# Designing a minibinder for an archaeal exosome component

The surface this binder covers is a patchwork of short strands and loops, with nonpolar side chains scattered among charged ones. It belongs to an exosome complex component N-terminal domain-containing protein from Nitrososphaerota, possibly shown here as a single domain. The binder has 76 residues and three helices.

Target sequence: MENSNKRKERVIPGDELAVIEEYESGKGTHIIDGQIHASVFGKTKFDNKNKSVEVEGPRSTSELPQANDRVEGVLQNDKMLRIKKINGKISFGSLVGLMAKTKMPNWGTNDYIRATVVSLTNGIIHIVVKNDNNNDGVIRSTCNMCADRVVKVQKGVKCVSCGFFKYKKLAADFQG

Starting binder: QEDELEGYFLELISAADFFGNEIPEIFSDPEEREKLRERVFRRIVNLFRKIKKYMKDKEDREFLYFQVIEIIKAAQ

A model of the two together, with the target as the first chain:
């Protein structure tokens, strides 16, 4: 049994801090199987008056999105999104979203898109671009053939240099 | 269990992010920097092994391998 009153001053993500029978999980911590773990690097703060433990570090806790959250990021390929924002707030994690298998978008690598989280099954962030949501879709894109600028056309984008057209679902705030 | 797996995944992502982005800002002492870097790297490896043991779906395991490898590469 660890003595929860004699603590490492600095902890890393995954360090065991306390049990839920003695403390409540606070900022910078999370619970695994009745154990309170550090979520981030930082200094532990035990508040014996309120029976809570927190970890305070140089960055806020990396937020893991929840179902129905909106994420934005850069496509690395046709299935994986490097998440840059969650609900409009910048995400500093290296979170990757997996496009749900119901329909694969036919978009180019490096498109910046907005998508909706559908589940967090097994810790994997599953996302979709909802066809019935005007806010989901491509926000920024470049030409698939020559990498130059594209402009919005009726059902997609067209390259300003080579004229290559690509069908894409564009977000309402498409920026070109 | 799914809840345990989500917790370990959060730890992995946070450790990898710290490894790639936060370690340089903390240290004036190169020896302390390297010790902490080694500790965090071992945590990433151990978390990967734990998550692998809990995952039953082969496709999810393959995605996790890719996710972890990309995080580790980005931390280089």
């Amino acid at each position: 049994m660890e003595n929860s009153n004699k603590r490492k001053e600095r902890v890393i993500p995954g360090d065991e801090l306390a049990v839920i029978e003695e403390y409540e999980s606070g900022k910078g911590t999370h619970i695994i199987d009745g154990q309170i773990h550090a979520s981030v690097f930082g200094k532990t703060k035990f508040d014996n008056k309120n029976k809570s433990v927190e970890v305070e570090g140089p960055r806020s806790t990396s937020e893991l999105p929840q179902a129905n959250d909106r994420v934005e990021g850069v496509l690395q390929n046709d299935k994986m999104l490097r998440i840059k924002k969650i609900n409009g707030k910048i995400s500093f994690g290296s979170l990757v979203g997996l496009m749900a298998k119901t329909k694969m978008p036919n978009w180019g690598t490096n498109d910046y898109i907005r998508a909706t989280v559908v589940s967090l099954t097994n810790g994997i962030i599953h996302i979709v671009v909802k066809n019935d949501n005007n806010n989901d879709g491509v926000i920024r894109s470049t030409c698939n053939m020559c990498a130059d600028r594209v402009v919005k056309v009726q059902k997609g984008v067209k390259c300003v240099s080579c004229g290559f057209f690509k069908y894409k679902k564009l977000a309402a705030d498409f920026q070109g | 269990q799914e809840d345990e797996l989500e917790g370990y995944f959060l730890e992995l992502i946070s450790a990898a992010d710290f490894f790639g982005n936060e370690i340089p800002e903390i240290f004036s002492d190169p020896e302390e920097r390297e010790k902490l870097r080694e500790r965090v790297f071992r945590r990433i490896v151990n978390l990967f092994r734990k998550i692998k043991k809990y995952m039953k779906d082969k496709e999810d395991r393959e995605f996790l391998y890719f996710q972890v490898i990309e995080i580790i590469k980005a931390a280089q």

All structures are computer models, and every effect on binding is predicted from them rather than measured. Each mutant is compared with the reference, the best design so far, and all substitutions are in the binder.

## 1. Phe63Val

What happens when Phe63Val puts a smaller side chain on the third helix? Predicted binding is stronger. Valine keeps the ring's contacts with target Met80, Leu98 and Ile124, while binder Ile26 gains a backbone hydrogen bond to target Arg10. A compact hydrophobic group probably lets the binder settle better. This mutant becomes the reference.

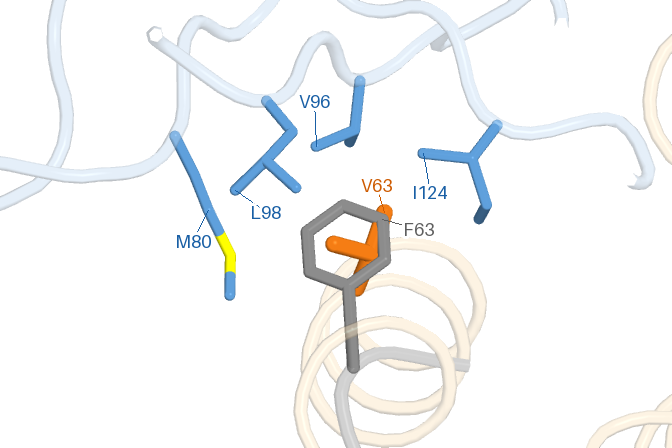
Phe63Val beside target Met80, Val96, Leu98 and Ile124, with the old side chain gray, the new one orange and target residues blue. Only one of the repeated predictions is pictured each time, with dashes for its possible hydrogen bonds; the text goes by what most predictions agree on, which may be fewer bonds.

## 2. Asp17Lys

How does the charge reversal Asp17Lys fare? Predicted binding is essentially unchanged. In the reference, this first-helix aspartate only grazes target Ser62 and Phe92. Lysine reaches target Gly93 and hydrogen-bonds to the Thr61 backbone, but the new contacts bring no clear benefit, so the reference stays.

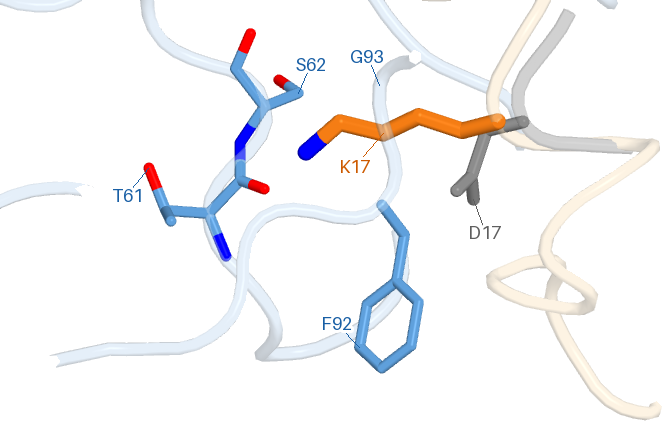
Asp17Lys with target Thr61, Ser62, Phe92 and Gly93.

## 3. Glu6Phe

What does Glu6Phe do on the first helix? It weakens predicted binding. Glutamate hardly meets the target, whereas phenylalanine rests against target Asn122 and Gly123. The pose shifts, and binder Leu5 and Phe9 lose their contacts with that same loop, suggesting that the ring displaces its neighbors.

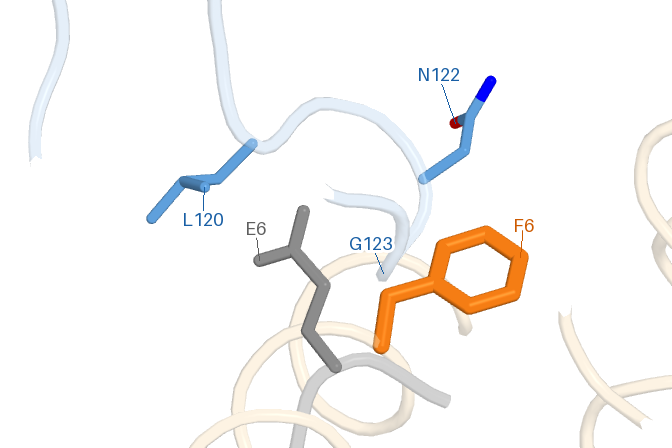
Phenylalanine from Glu6Phe near target Leu120, Asn122 and Gly123.

## 4. Leu5Ile + Asn21Gly + Glu70Asp

Does Leu5Ile + Asn21Gly + Glu70Asp make a difference? Predicted binding stays about level. Isoleucine takes over leucine's contact with target Asn122. The loop glycine lets go of target Phe92, and the shorter acid on the third helix no longer reaches target Arg82. Both lost contacts appear dispensable, at least in this combination.

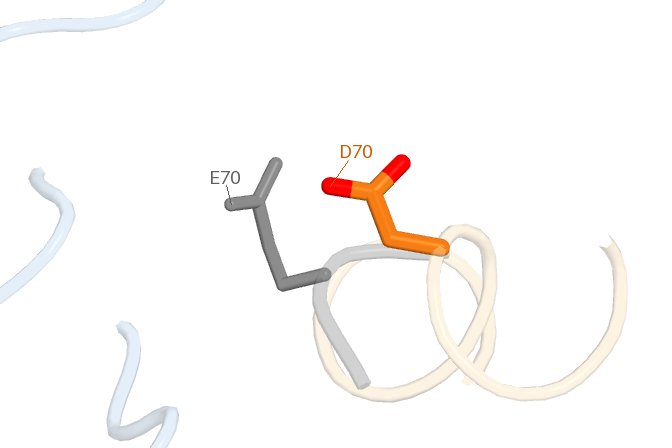
Glu70Asp, with the old binder laid onto the new pose and no target residue near enough to draw.

## 5. Glu4Lys + Phe9Met + Val40Thr

What is the net effect of Glu4Lys + Phe9Met + Val40Thr? Binding is predicted to be much the same. Lysine turns a like-charge encounter with target Asp33 into a salt bridge. However, methionine keeps only target Gly123, losing Ile124, and the more polar threonine gives up most of valine's packing against target Ile12 and Phe41. Gains and losses may cancel.

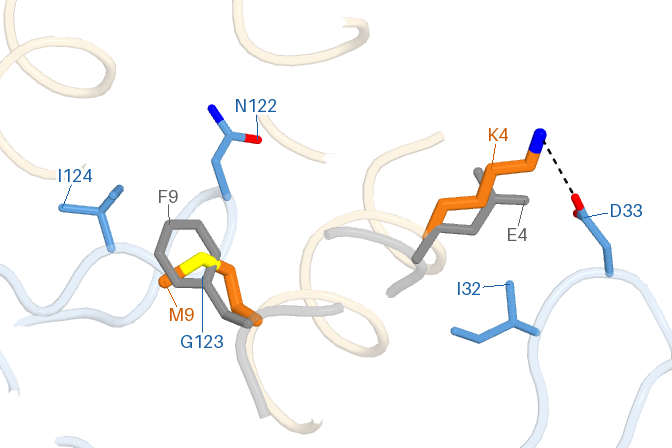
Phe9Met and Glu4Lys among target Ile32, Asp33, Asn122, Gly123 and Ile124.

## 6. Asp17Ser

How does the interface respond to Asp17Ser? There is no appreciable change in predicted binding. Serine sits against target Ser62, which aspartate only brushed. With acidic, basic and neutral residues performing alike, binder position 17 looks tolerant.

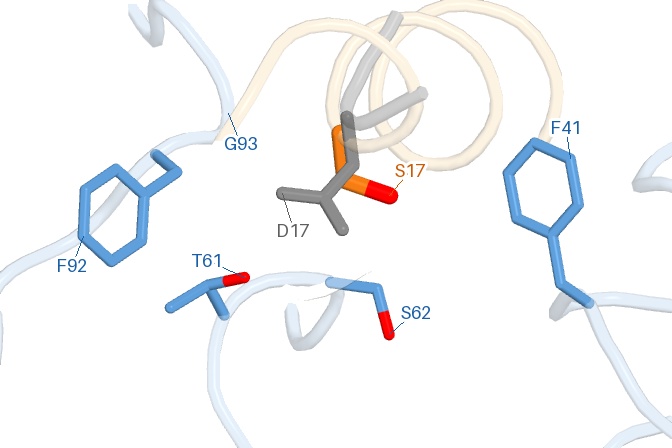
Asp17Ser with nearby target residues, including Thr61, Ser62 and Phe92.

## 7. Tyr8Leu + Phe9Tyr + Glu62Ile

Where does Tyr8Leu + Phe9Tyr + Glu62Ile leave the design? Predicted binding is weaker. Leucine still covers target Ile32, and the new tyrosine trades target Ile124 for Leu64. On the third helix, isoleucine cannot replace glutamate's salt bridge with target Lys79. That lost pairing is a plausible cause, although no substitution is tested alone.

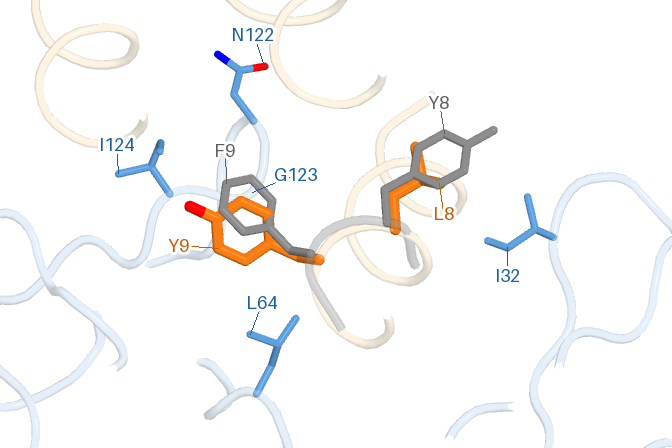
Phe9Tyr and Tyr8Leu with target Ile32, Leu64, Asn122, Gly123 and Ile124.

## 8. Glu6Asp + Ala15Glu + Phe27Leu

What follows from Glu6Asp + Ala15Glu + Phe27Leu? Predicted binding is far weaker, and the mutant cannot be placed reliably on the target. In the reference, binder Glu6 is peripheral, Ala15 lies against target Pro13, and the loop residue Phe27 contacts target Arg10 and Phe41. Putting a charge against the proline or removing the ring could be costly, but the uncertain pose leaves the cause open.

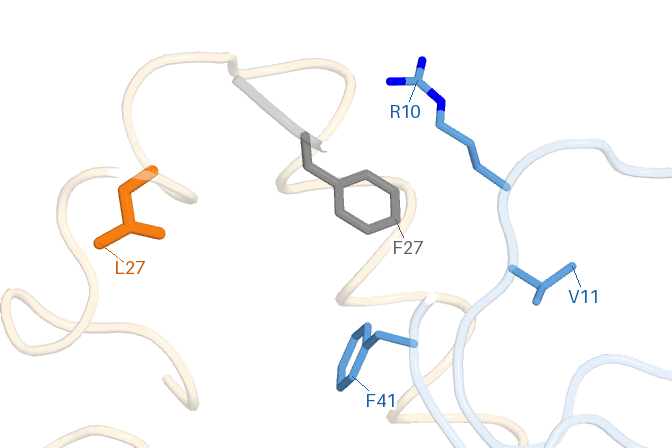
Phe27Leu near target Arg10, Val11 and Phe41, with the mutant laid onto the earlier design's pose.

## 9. Ala15His + Phe18Trp + Asp60Val

How does Ala15His + Phe18Trp + Asp60Val compare? It is predicted to bind more weakly. Histidine adds contact with target Ile12 and a hydrogen bond to the Pro13 backbone, while tryptophan and valine keep target Phe41 and Ile124, respectively. Elsewhere, binder Glu11 loses packing against target His37, and binder Gln67 against target Val96. The larger rings may disturb the overall fit.

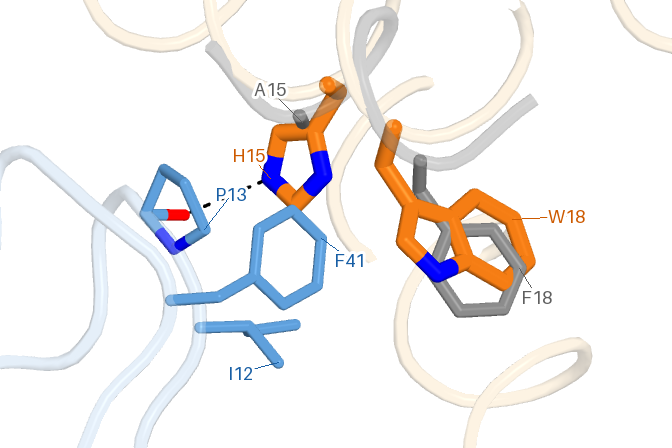
Ala15His and Phe18Trp beside target Ile12, Pro13 and Phe41.

## 10. Glu4Arg

What does Glu4Arg do near the start of the first helix? Predicted binding holds steady. Arginine forms a salt bridge with target Asp33, removing the like-charge pairing but giving up contact with target Ile32. Charge matching at this edge seems to be worth little overall.

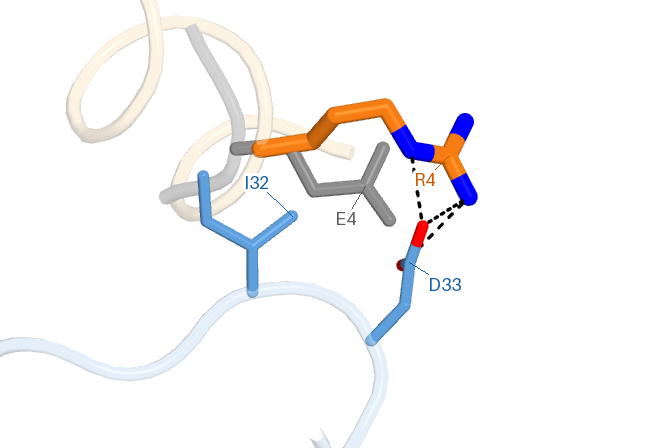
Glu4Arg next to target Ile32 and Asp33.

## 11. Ser14Leu + Pro24Val + Val63Phe

What comes of Ser14Leu + Pro24Val + Val63Phe? The prediction is for much weaker binding. Leucine cannot make serine's hydrogen bond to the target Ser39 backbone, the loop valine loses proline's contact with target Pro58, and the restored phenylalanine misses target Met80. Binder Glu11 and Ala15 also leave target Pro13. Reversing the first mutant's substitution probably contributes, but the shares cannot be separated.

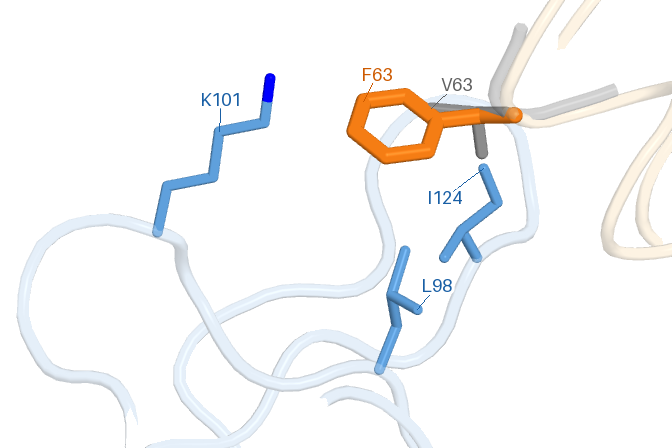
Val63Phe with target Leu98, Lys101 and Ile124, the old binder laid onto the new pose.

## 12. Ile13Val + Asn21Arg + Arg43His

How does Ile13Val + Asn21Arg + Arg43His perform? Predicted binding weakens. Valine retains target Leu64 and Leu95. The new arginine hydrogen-bonds to the target Ser60 backbone but approaches the like-charged target Arg59. On the second helix, histidine loses Arg43's salt bridge with target Asp15 and its hydrogen bond to the Pro13 backbone. Either electrostatic change could be responsible.

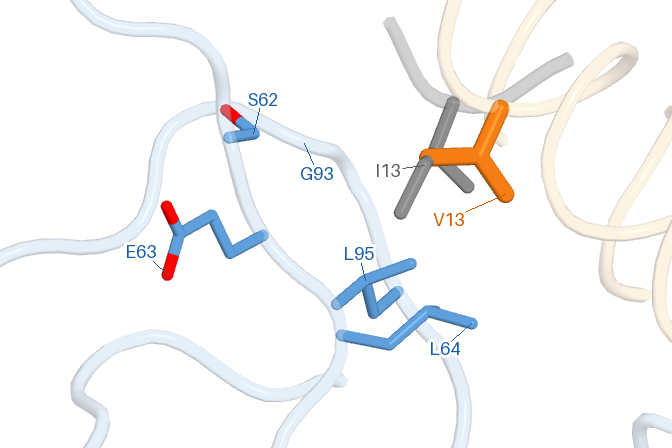
Ile13Val among target Ser62, Glu63, Leu64, Gly93 and Leu95.

## 13. Phe9Met + Asp17Lys + Glu59Asp

What happens with Phe9Met + Asp17Lys + Glu59Asp? Predicted binding is stronger. Methionine keeps target Gly123 but not Ile124, and lysine hydrogen-bonds to the target Ser60 backbone. Like the glutamate it replaces, aspartate touches target Leu98, but it also forms salt bridges with target Lys79 and Lys101.

Those bridges are an attractive explanation, since the other substitutions appeared earlier in mutants with no gain. Glu59Asp is not isolated, however, so the credit belongs to the combination. All three are carried into the new reference.

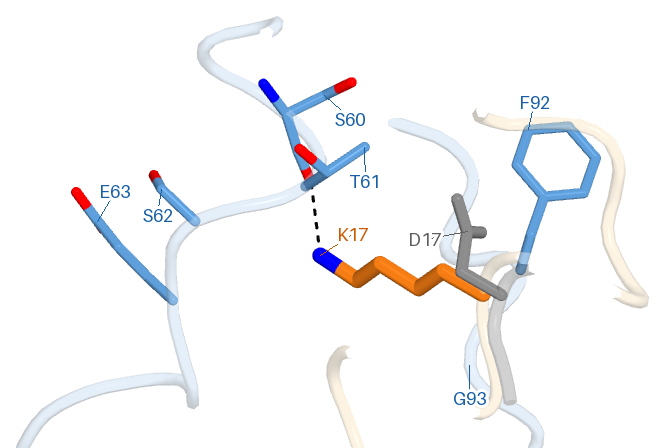
Asp17Lys beside target Ser60, Thr61, Ser62, Glu63, Phe92 and Gly93.

## 14. Arg39Tyr

What is the effect of Arg39Tyr on the second helix? Predicted binding becomes far weaker. Tyrosine still lies against target Ile12 and ends the like-charge encounter with target Lys8, but it forfeits the salt bridge with target Asp15. Binder Glu11 and Ala15 also lose target Pro13, suggesting that the arginine helps hold this region in place.

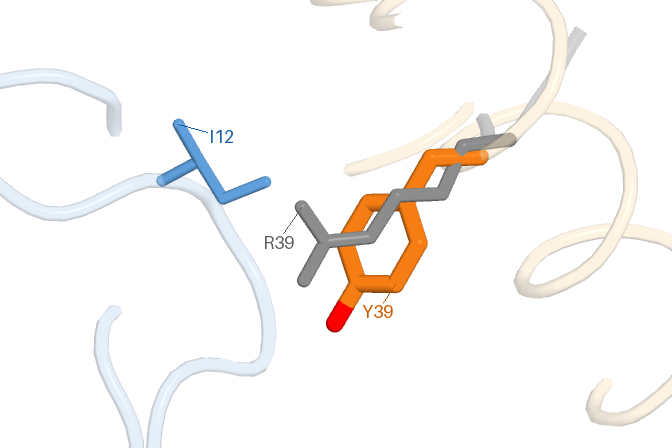
Arg39Tyr and target Ile12, with the old binder laid onto the new pose.

## 15. Arg43Ser

What does Arg43Ser do one turn along the same helix? Weaker binding is predicted. Arginine lies along target Ile12 and Gly14, hydrogen-bonds to the Pro13 backbone and pairs with Asp15, whereas serine only skims that loop. Together with the twelfth mutant, this suggests that the position needs both reach and positive charge.

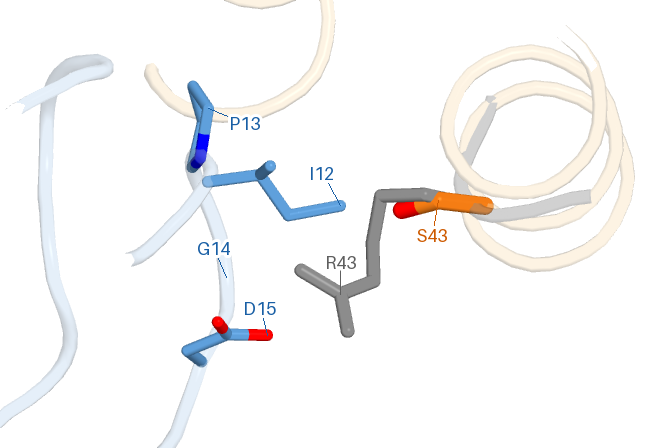
Arg43Ser facing target Ile12, Pro13, Gly14 and Asp15.

## What this target wants from a binder

The best design is the thirteenth mutant, which carries Phe9Met + Asp17Lys + Glu59Asp + Phe63Val. Its interface is modelled with confidence, and its predicted binding is far stronger than the starting binder's.

Final binder: QEDELEGYMLELISAAKFFGNEIPEIFSDPEEREKLRERVFRRIVNLFRKIKKYMKDKDDREVLYFQVIEIIKAAQ

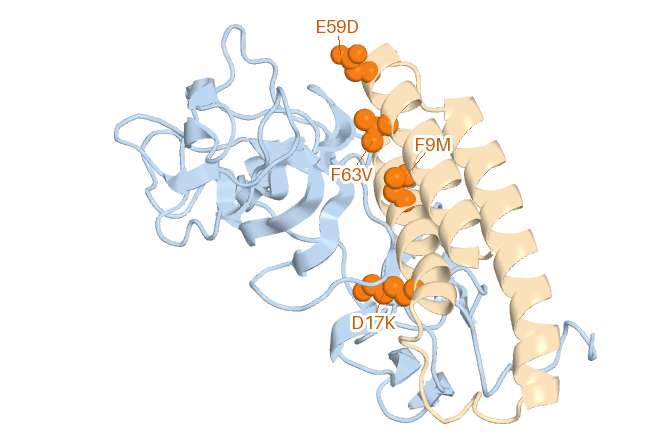
The final complex, with the target pale blue, the binder pale orange and side chains that differ from the start as orange spheres.

The predictions most clearly favor arginines at binder positions 39 and 43, both paired with target Asp15, and a compact valine at 63 against target Met80, Val96, Leu98 and Ile124. Combined substitutions lend more tentative support to acids at binder positions 59 and 62 facing the target's lysines, small residues at 14 and 15 against target Pro13, and phenylalanine at 27 by target Arg10 and Phe41. Binder Glu11 and Gln67 supply hydrogen bonds in the model but remain untested.

Binder positions 4 and 17 accept either charge. The predictions argue against phenylalanine at 6 or 63 and against removing either second-helix arginine, and they show that a new local contact need not improve the interface as a whole.